Editing a minibinder against a mycobacterial DUF3060 protein

The target, a DUF3060 domain-containing protein from Mycobacterium, had this sequence: MNYGSMGTTTNLDCATGKSLNVAGSDNTLTVTGSCSTVNIGGTNNKITLDKVEKRITVLGMNNTITYKDGDPKVDNLGSDNTINKGS

The starting design, a 94-residue minibinder, had this one: MRVKLKLRLFKKDGKIKGEILFDDSVPEEIRYILRSNVAGFLGLNTEIPEIEDPAVKKMVKLFNKNHSKGFMKIIKQNLPSLEIDMDFDLDLLN

The site spanned target strands and their neighbouring loops. The binder's first helix met the target loops, with Gly40 hydrogen-bonding to target Gly42 and Phe41 lying against target Gly60 and Met61. In the binder loop that followed, Gly43 bonded to target Gly24, Ile48 covered target Asn39, Thr57 and Leu59, and Glu50 formed a salt bridge with target Arg55. From the second helix, Lys57, Val60 and Lys61 surrounded target Leu77, while Met72 reached target Thr43 and Met61.

All structures and binding effects described here were computed, not measured. Each variant was made from the working design, the best one so far, and residues belong to the binder unless labelled as the target's.

The first variant combined Gly40Lys, Phe41Arg and Glu50Asp, and was predicted to weaken the association greatly. No reliable binding mode emerged. Two bulky, positive side chains had arrived where a backbone hydrogen bond and an aromatic ring held the target loops, and the acid facing target Arg55 had been shortened. Any of these could have been responsible.

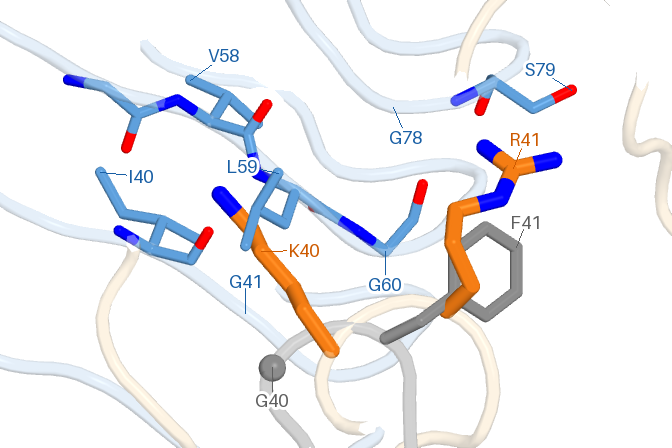
Phe41Arg and Gly40Lys on the earlier pose near target Gly41, Leu59 and Gly60, with old side chains gray, new ones orange and target residues blue. The close-ups each come from a single predicted structure, whose polar contacts are dashed; the text counts only contacts that most of the models share.

Benchmarked against the working design, the Asn37Gly, Phe41Leu and Glu50Ile variant ranked far lower for predicted binding. Its placement was uncertain. Asn37 had only grazed target Leu59, but glycine tends to loosen a helix. Leucine lacks phenylalanine's flat face, and isoleucine cannot pair with target Arg55.

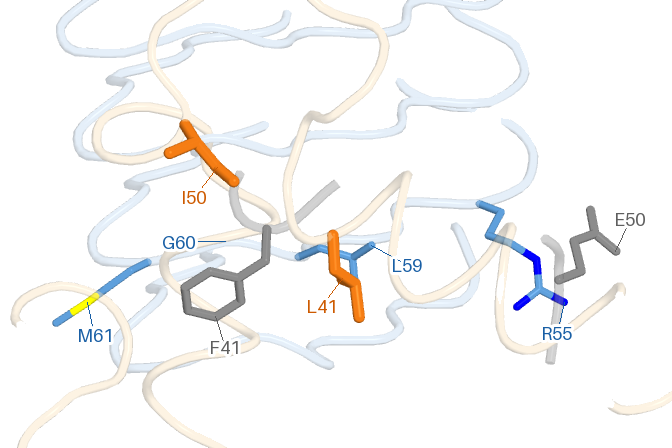
Phe41Leu and Glu50Ile on the earlier pose, with target Arg55, Leu59, Gly60 and Met61.

Together, Gly43Ser, Ile48Tyr and Met72Tyr were likely a large setback, by prediction. The complex could not be modelled with confidence. Serine may have restricted the backbone that bonded to target Gly24, while the tyrosines put broad, rigid rings where smaller side chains had fitted against the target.

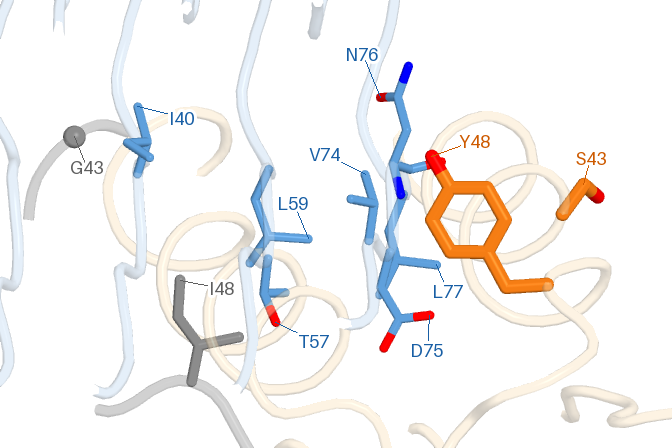
Ile48Tyr and Gly43Ser on the earlier pose, with target Thr57, Leu59 and Leu77.

For Val56Ile, the computed verdict was an improved binder, and it became the working design. Neither valine nor isoleucine at this second-helix position touched the target consistently, so the contacts did not explain the gain.

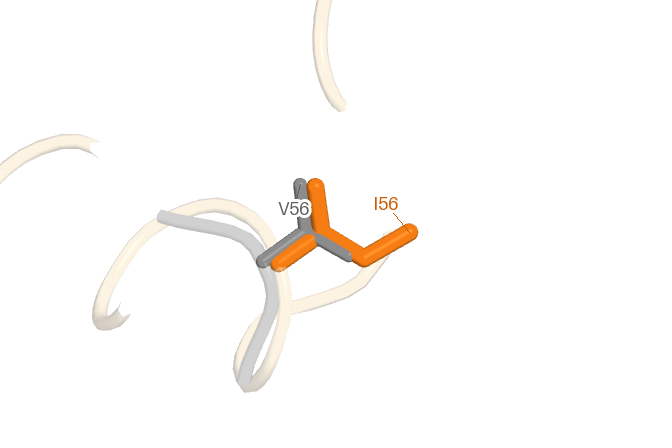
Val56Ile, with no target residue near enough to draw.

With Asn45Asp, Ser68Ala and Met72Glu, predicted affinity rose above that of the working design, and all three were kept. Glu72 retained methionine's contact with target Thr43 and Met61 and added hydrogen bonds to target Thr43 and Asn44, a plausible benefit of a carboxylate beside polar groups. Ala68 settled against target Met61, which serine had only brushed. Asp45 lightly touched target Asn2 and Asn21, where asparagine had by then no steady partner.

The binder also shifted. The backbones of Ile48 and Pro49 bonded to target Arg55, and Glu50 now paired with target Lys73. Gly40 and Gly43 lost their original hydrogen bonds, while Phe41 now bonded through its backbone to target Gly42. No single edit could be credited.

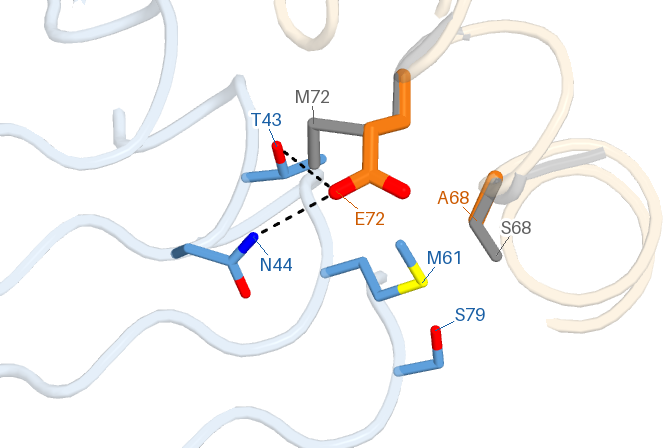
Met72Glu and Ser68Ala, with the old binder laid onto the new pose beside target Thr43, Asn44 and Met61.

Relative to this new working design, Ile48Ala, Pro49Lys and Glu50Asp sharply weakened the modelled association, leaving no dependable pose. Alanine removed most of the side chain covering target Thr57 and Leu59. Losing proline may have slackened the backbone beside target Arg55, and aspartate had less reach toward target Lys73.

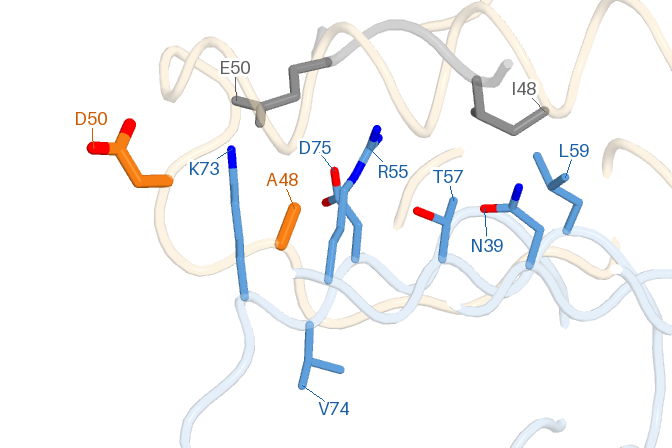
Ile48Ala and Glu50Asp on the earlier pose, with target Arg55, Thr57, Leu59 and Lys73.

The Ile48Pro, Asn64Ala and Lys76Met variant ranked far below the working design for computed binding, and its position was unresolved. Proline has no backbone NH and constrains a loop. Alanine could not reproduce Asn64's hydrogen bond to the backbone of target Leu77, nor methionine Lys76's salt bridge with target Asp26.

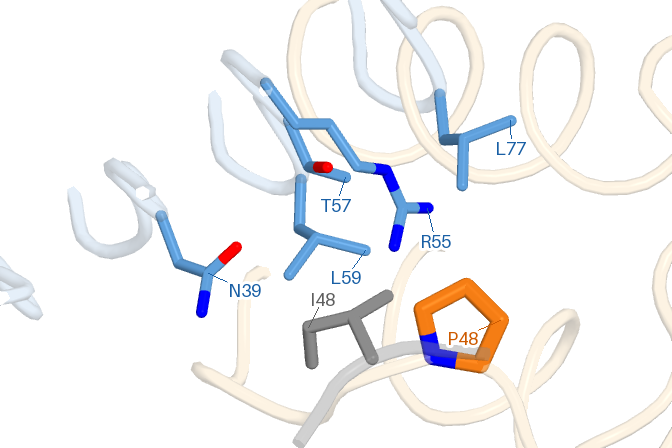
Ile48Pro on the earlier pose, with target Asn39, Arg55, Thr57 and Leu59.

Asn64His alone was likely a severe setback, with no trustworthy complex predicted. Histidine can form hydrogen bonds, but its ring is bulkier and places its polar atoms differently. The bond to the backbone of target Leu77 therefore seemed to depend on asparagine's particular size and geometry.

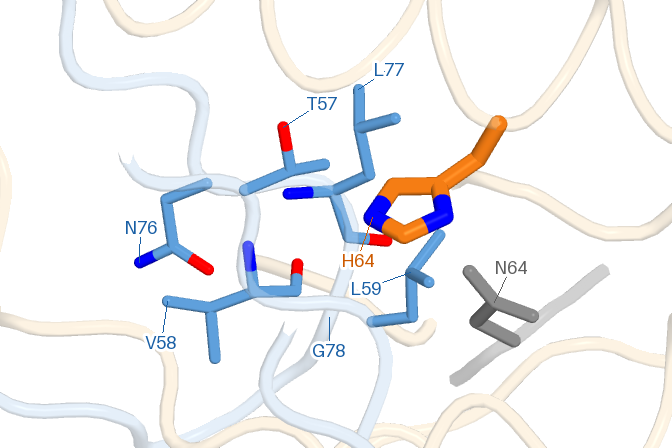
Asn64His on the earlier pose, with target Leu59, Asn76, Leu77 and Gly78.

For Phe41Leu, Leu42Arg and Asn64Thr, the modelled verdict was a badly impaired binder, without a convincing pose. The ring against target Leu59 and Gly60 was gone, and a charge replaced a light contact with target Ala23. Threonine was perhaps too short to make Asn64's bond, consistent with the histidine result.

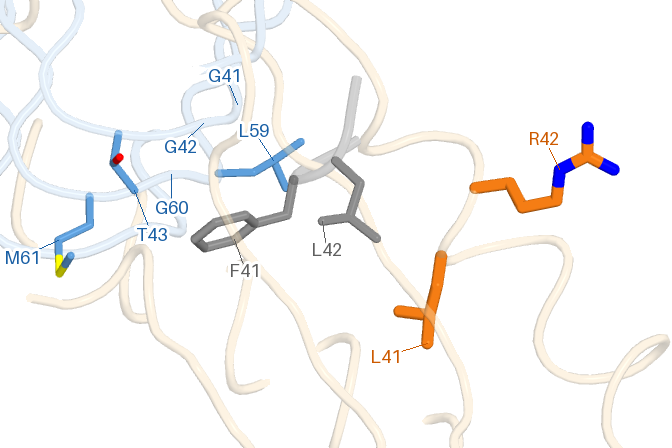
Phe41Leu and Leu42Arg on the earlier pose, with target Gly42, Leu59, Gly60 and Met61.

With Lys65Tyr, predicted affinity declined steeply from the working design, and no secure placement was found. Lysine had rested against target Ser79. A flexible chain can bend around a small polar residue and keep its charge in water, whereas a rigid ring may not have fitted.

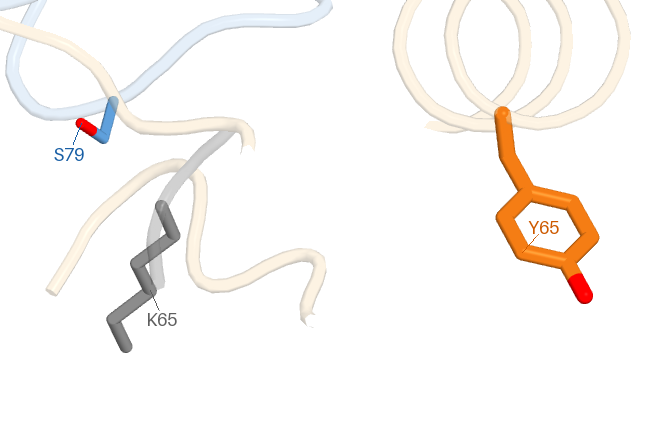
Lys65Tyr on the earlier pose, beside target Ser79.

Glu50Gln, Lys57Leu and Lys65His together greatly weakened the computed association. The pose again became uncertain. Glutamine and leucine removed the charges that paired with target Lys73 and Asp75, respectively, and histidine put another ring beside target Ser79.

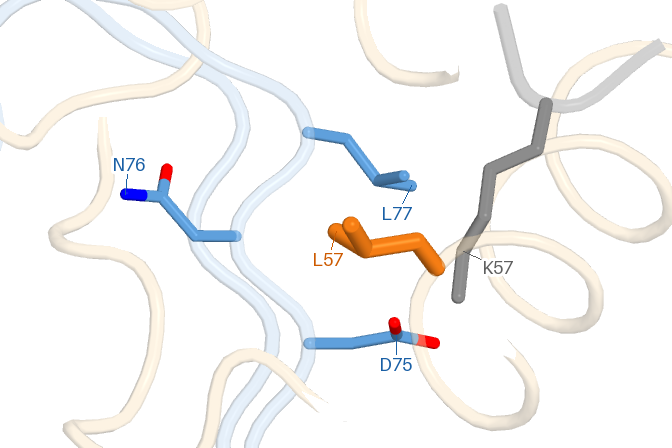
Lys57Leu on the earlier pose, with target Asp75, Asn76 and Leu77.

Against the working design, the Asp24Lys, Leu82Ile and Leu92Lys variant ranked far higher for predicted binding, and it took over that role. None of these positions, two in loops and one in a strand, steadily contacted the target before or after. Elsewhere, the backbones of Gly43 and Thr46 gained hydrogen bonds to target Asn2 and Asn39, respectively, and Phe71 met target Gly24. Pro49 lost its bond to target Arg55, Val60 left target Leu77, and Ile75 left target Gly24. The effect was presumably indirect, through the binder's fold or its more positive charge.

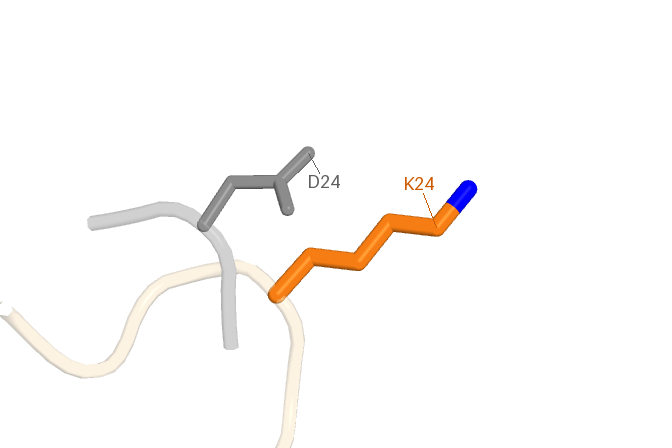
Asp24Lys, with no target residue close enough to show.

The combination of Glu50Tyr, Lys57Arg and Glu72Leu was likely a major setback in predicted binding. Tyr50 lay against target Asp75, giving up the salt bridge to target Lys73. Leu72 touched target Met6, Gly24, Ser25 and Thr43 but could not hydrogen-bond to target Thr43 and Asn44. Phe41 also lost its backbone bond. Arg57 gained a salt bridge with target Asp75, yet the new contacts apparently did not repay the polar ones lost.

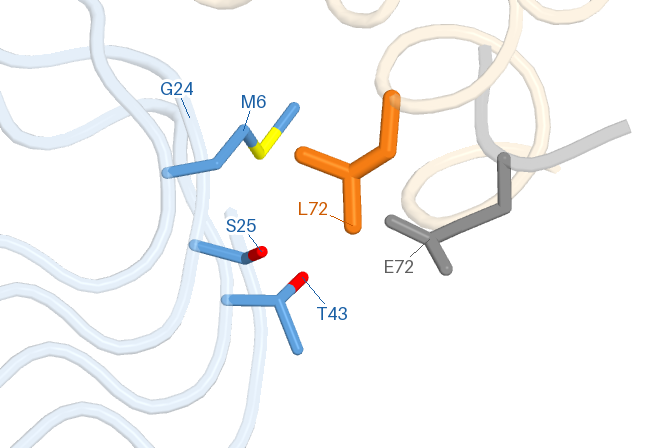
Glu72Leu, with the old binder laid onto the new pose beside target Met6, Gly24, Ser25 and Thr43.

For Gly43Thr, Ile48Tyr and Lys57Ile, the predicted verdict was a much poorer binder, with no well-defined pose. Branched threonine may have distorted the backbone that bonded to target Asn2. Tyrosine again enlarged the side chain over target Thr57 and Leu59, and isoleucine shortened the one reaching target Leu77.

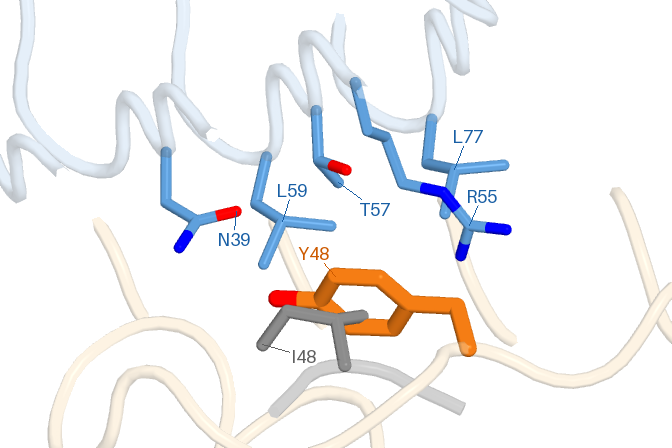
Ile48Tyr, with target Asn39, Arg55, Thr57 and Leu59.

With Ala68Ile, expected affinity fell far below that of the working design. Isoleucine touched target Gly60 as well as alanine's partner, target Met61. However, Gly43 lost its bond to target Asn2, Lys65 left target Ser79, and Phe71 left target Gly24. The extra bulk probably propped the helix away from the surface, showing how a local gain in contact can cost more elsewhere.

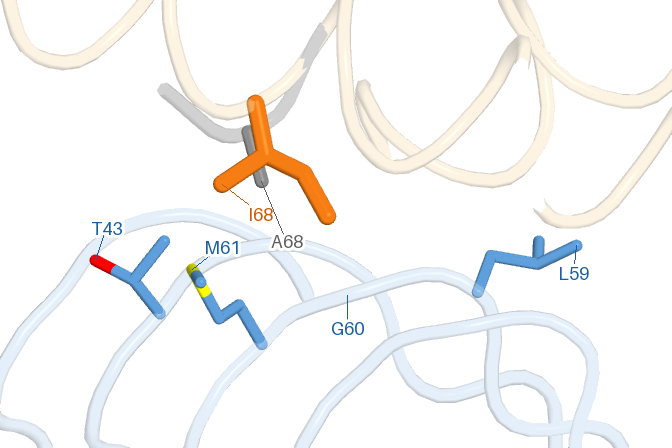
Ala68Ile, with target Thr43, Leu59, Gly60 and Met61.

Relative to the working design, Phe41Leu, Pro49Arg and Lys65His markedly weakened the predicted association, and the binding mode was unclear. Arginine put a positive charge where proline had skimmed the positive target Arg55. Leucine again removed the ring at position 41, and histidine repeated the suspect edit beside target Ser79.

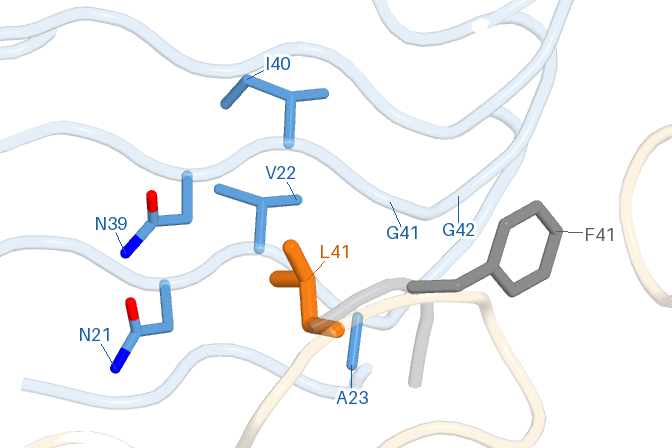
Phe41Leu, with target Ala23, Asn39, Gly41 and Gly42.

The Phe41Tyr, Leu44Met and Ile75Asn variant ranked lower than the working design for modelled binding. Tyr41 preserved phenylalanine's contacts, reached target Gly41 and added a hydrogen bond to target Thr43. Met44, like leucine, only brushed target Asn2 and Asn21. Asn75 loosened the hydrophobic contact with target Met6, while Phe71 lost contacts and Gly43 its hydrogen bond. This milder decline than in the Phe41Leu variants hinted that a ring mattered, although the accompanying edits differed.

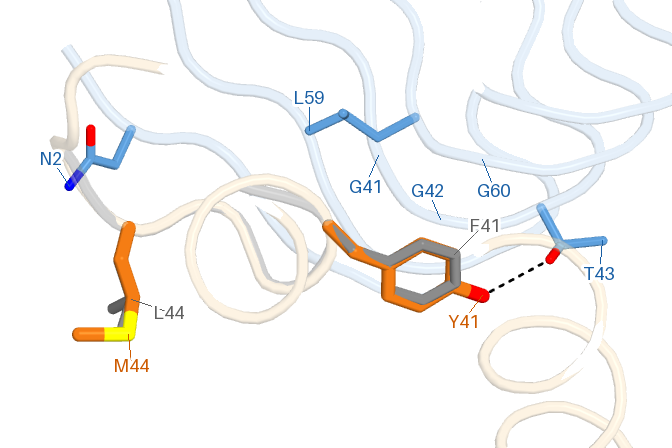
Phe41Tyr and Leu44Met, with target Asn2, Gly42, Thr43, Leu59 and Gly60.

Glu50Asp, Ala68Ile and Glu72Arg were likely a large setback, yielding no credible predicted complex. Ala68Ile had already been costly alone. Here it came with a shorter acid facing target Lys73 and a reversed charge beside target Thr43 and Asn44, whose separate effects remained unknown.

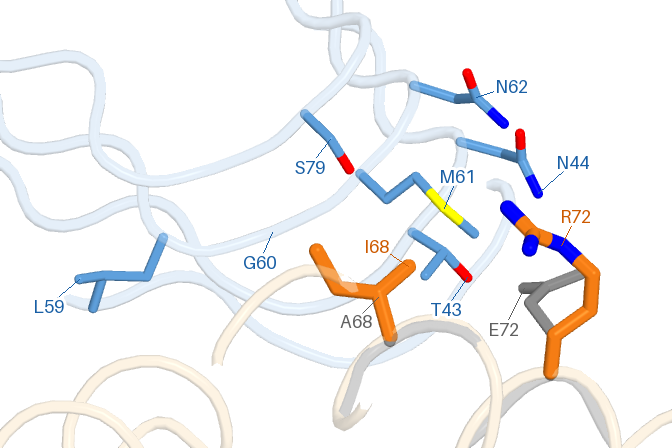
Glu72Arg and Ala68Ile on the earlier pose, with target Thr43, Asn44, Gly60 and Met61.

For Leu44Phe, Pro49Ile and Lys61Arg, the computed verdict was a heavily impaired binder. Arg61 stayed against target Leu77 and added a hydrogen bond to the backbone of target Asn76. Phe44 merely grazed target Asn21, and Ile49 lost proline's faint contact with target Arg55. Asn37 left target Leu59, and both Gly43 and Thr46 lost their backbone bonds, suggesting that the loop had been disturbed.

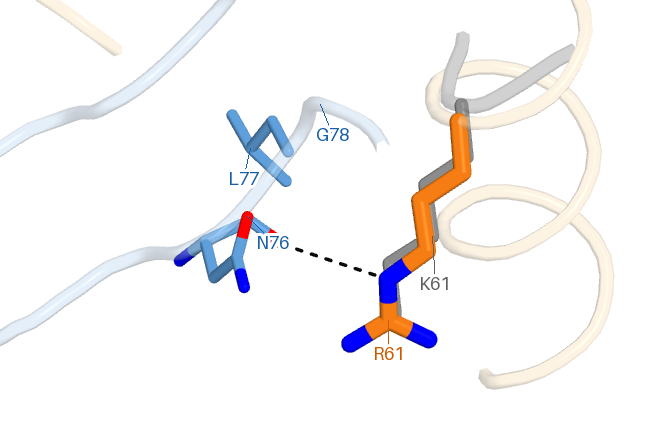
Lys61Arg, with target Asn76, Leu77 and Gly78.

The best design overall carried Asp24Lys, Asn45Asp, Val56Ile, Ser68Ala, Met72Glu, Leu82Ile and Leu92Lys. It was predicted to bind far better than the start, with a confidently modelled interface. Its sequence was: MRVKLKLRLFKKDGKIKGEILFDKSVPEEIRYILRSNVAGFLGLDTEIPEIEDPAIKKMVKLFNKNHAKGFEKIIKQNLPSIEIDMDFDLDKLN

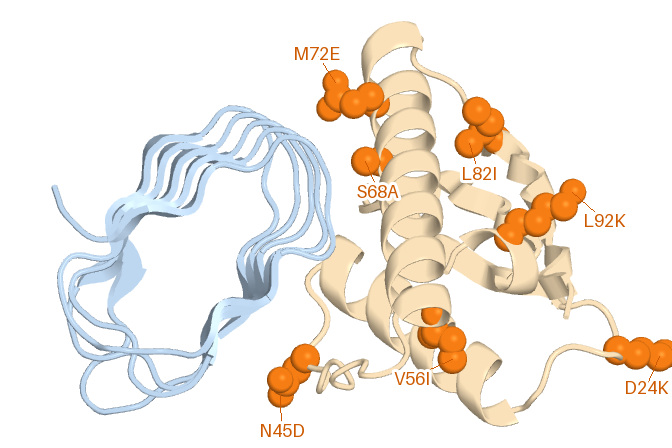
The final complex, with the target pale blue, the binder pale orange and side chains that differ from the start as orange spheres.

For this target, the predictions favored close shape matching held in place by backbone hydrogen bonds. Single edits gave the firmest guidance: a compact amide at position 64 for the backbone of target Leu77, a flexible lysine at 65 beside target Ser79, and a small residue at 68 against target Met61. Rings at 64 or 65 and branched bulk at 68 were strongly disfavored.

Grouped edits suggested the rest less certainly. The predictions favored an aromatic ring at 41 over target Gly42, Leu59 and Gly60, and isoleucine at 48 over target Thr57 and Leu59. They favored keeping Gly43 and Pro49 in a loop whose backbone bonded to target Asn2, Asn39 and Arg55. Glutamates suited position 50, facing target Lys73, and position 72, facing target Thr43 and Asn44. Lysines at 57 and 61 flanked target Leu77, while hydrophobic Phe71 and Ile75 covered target Gly24 and Met6, respectively. The models disfavored variants that reshaped the loop or traded those polar partners for bulk, and they rewarded some edits away from the interface, so distant positions also deserved attention.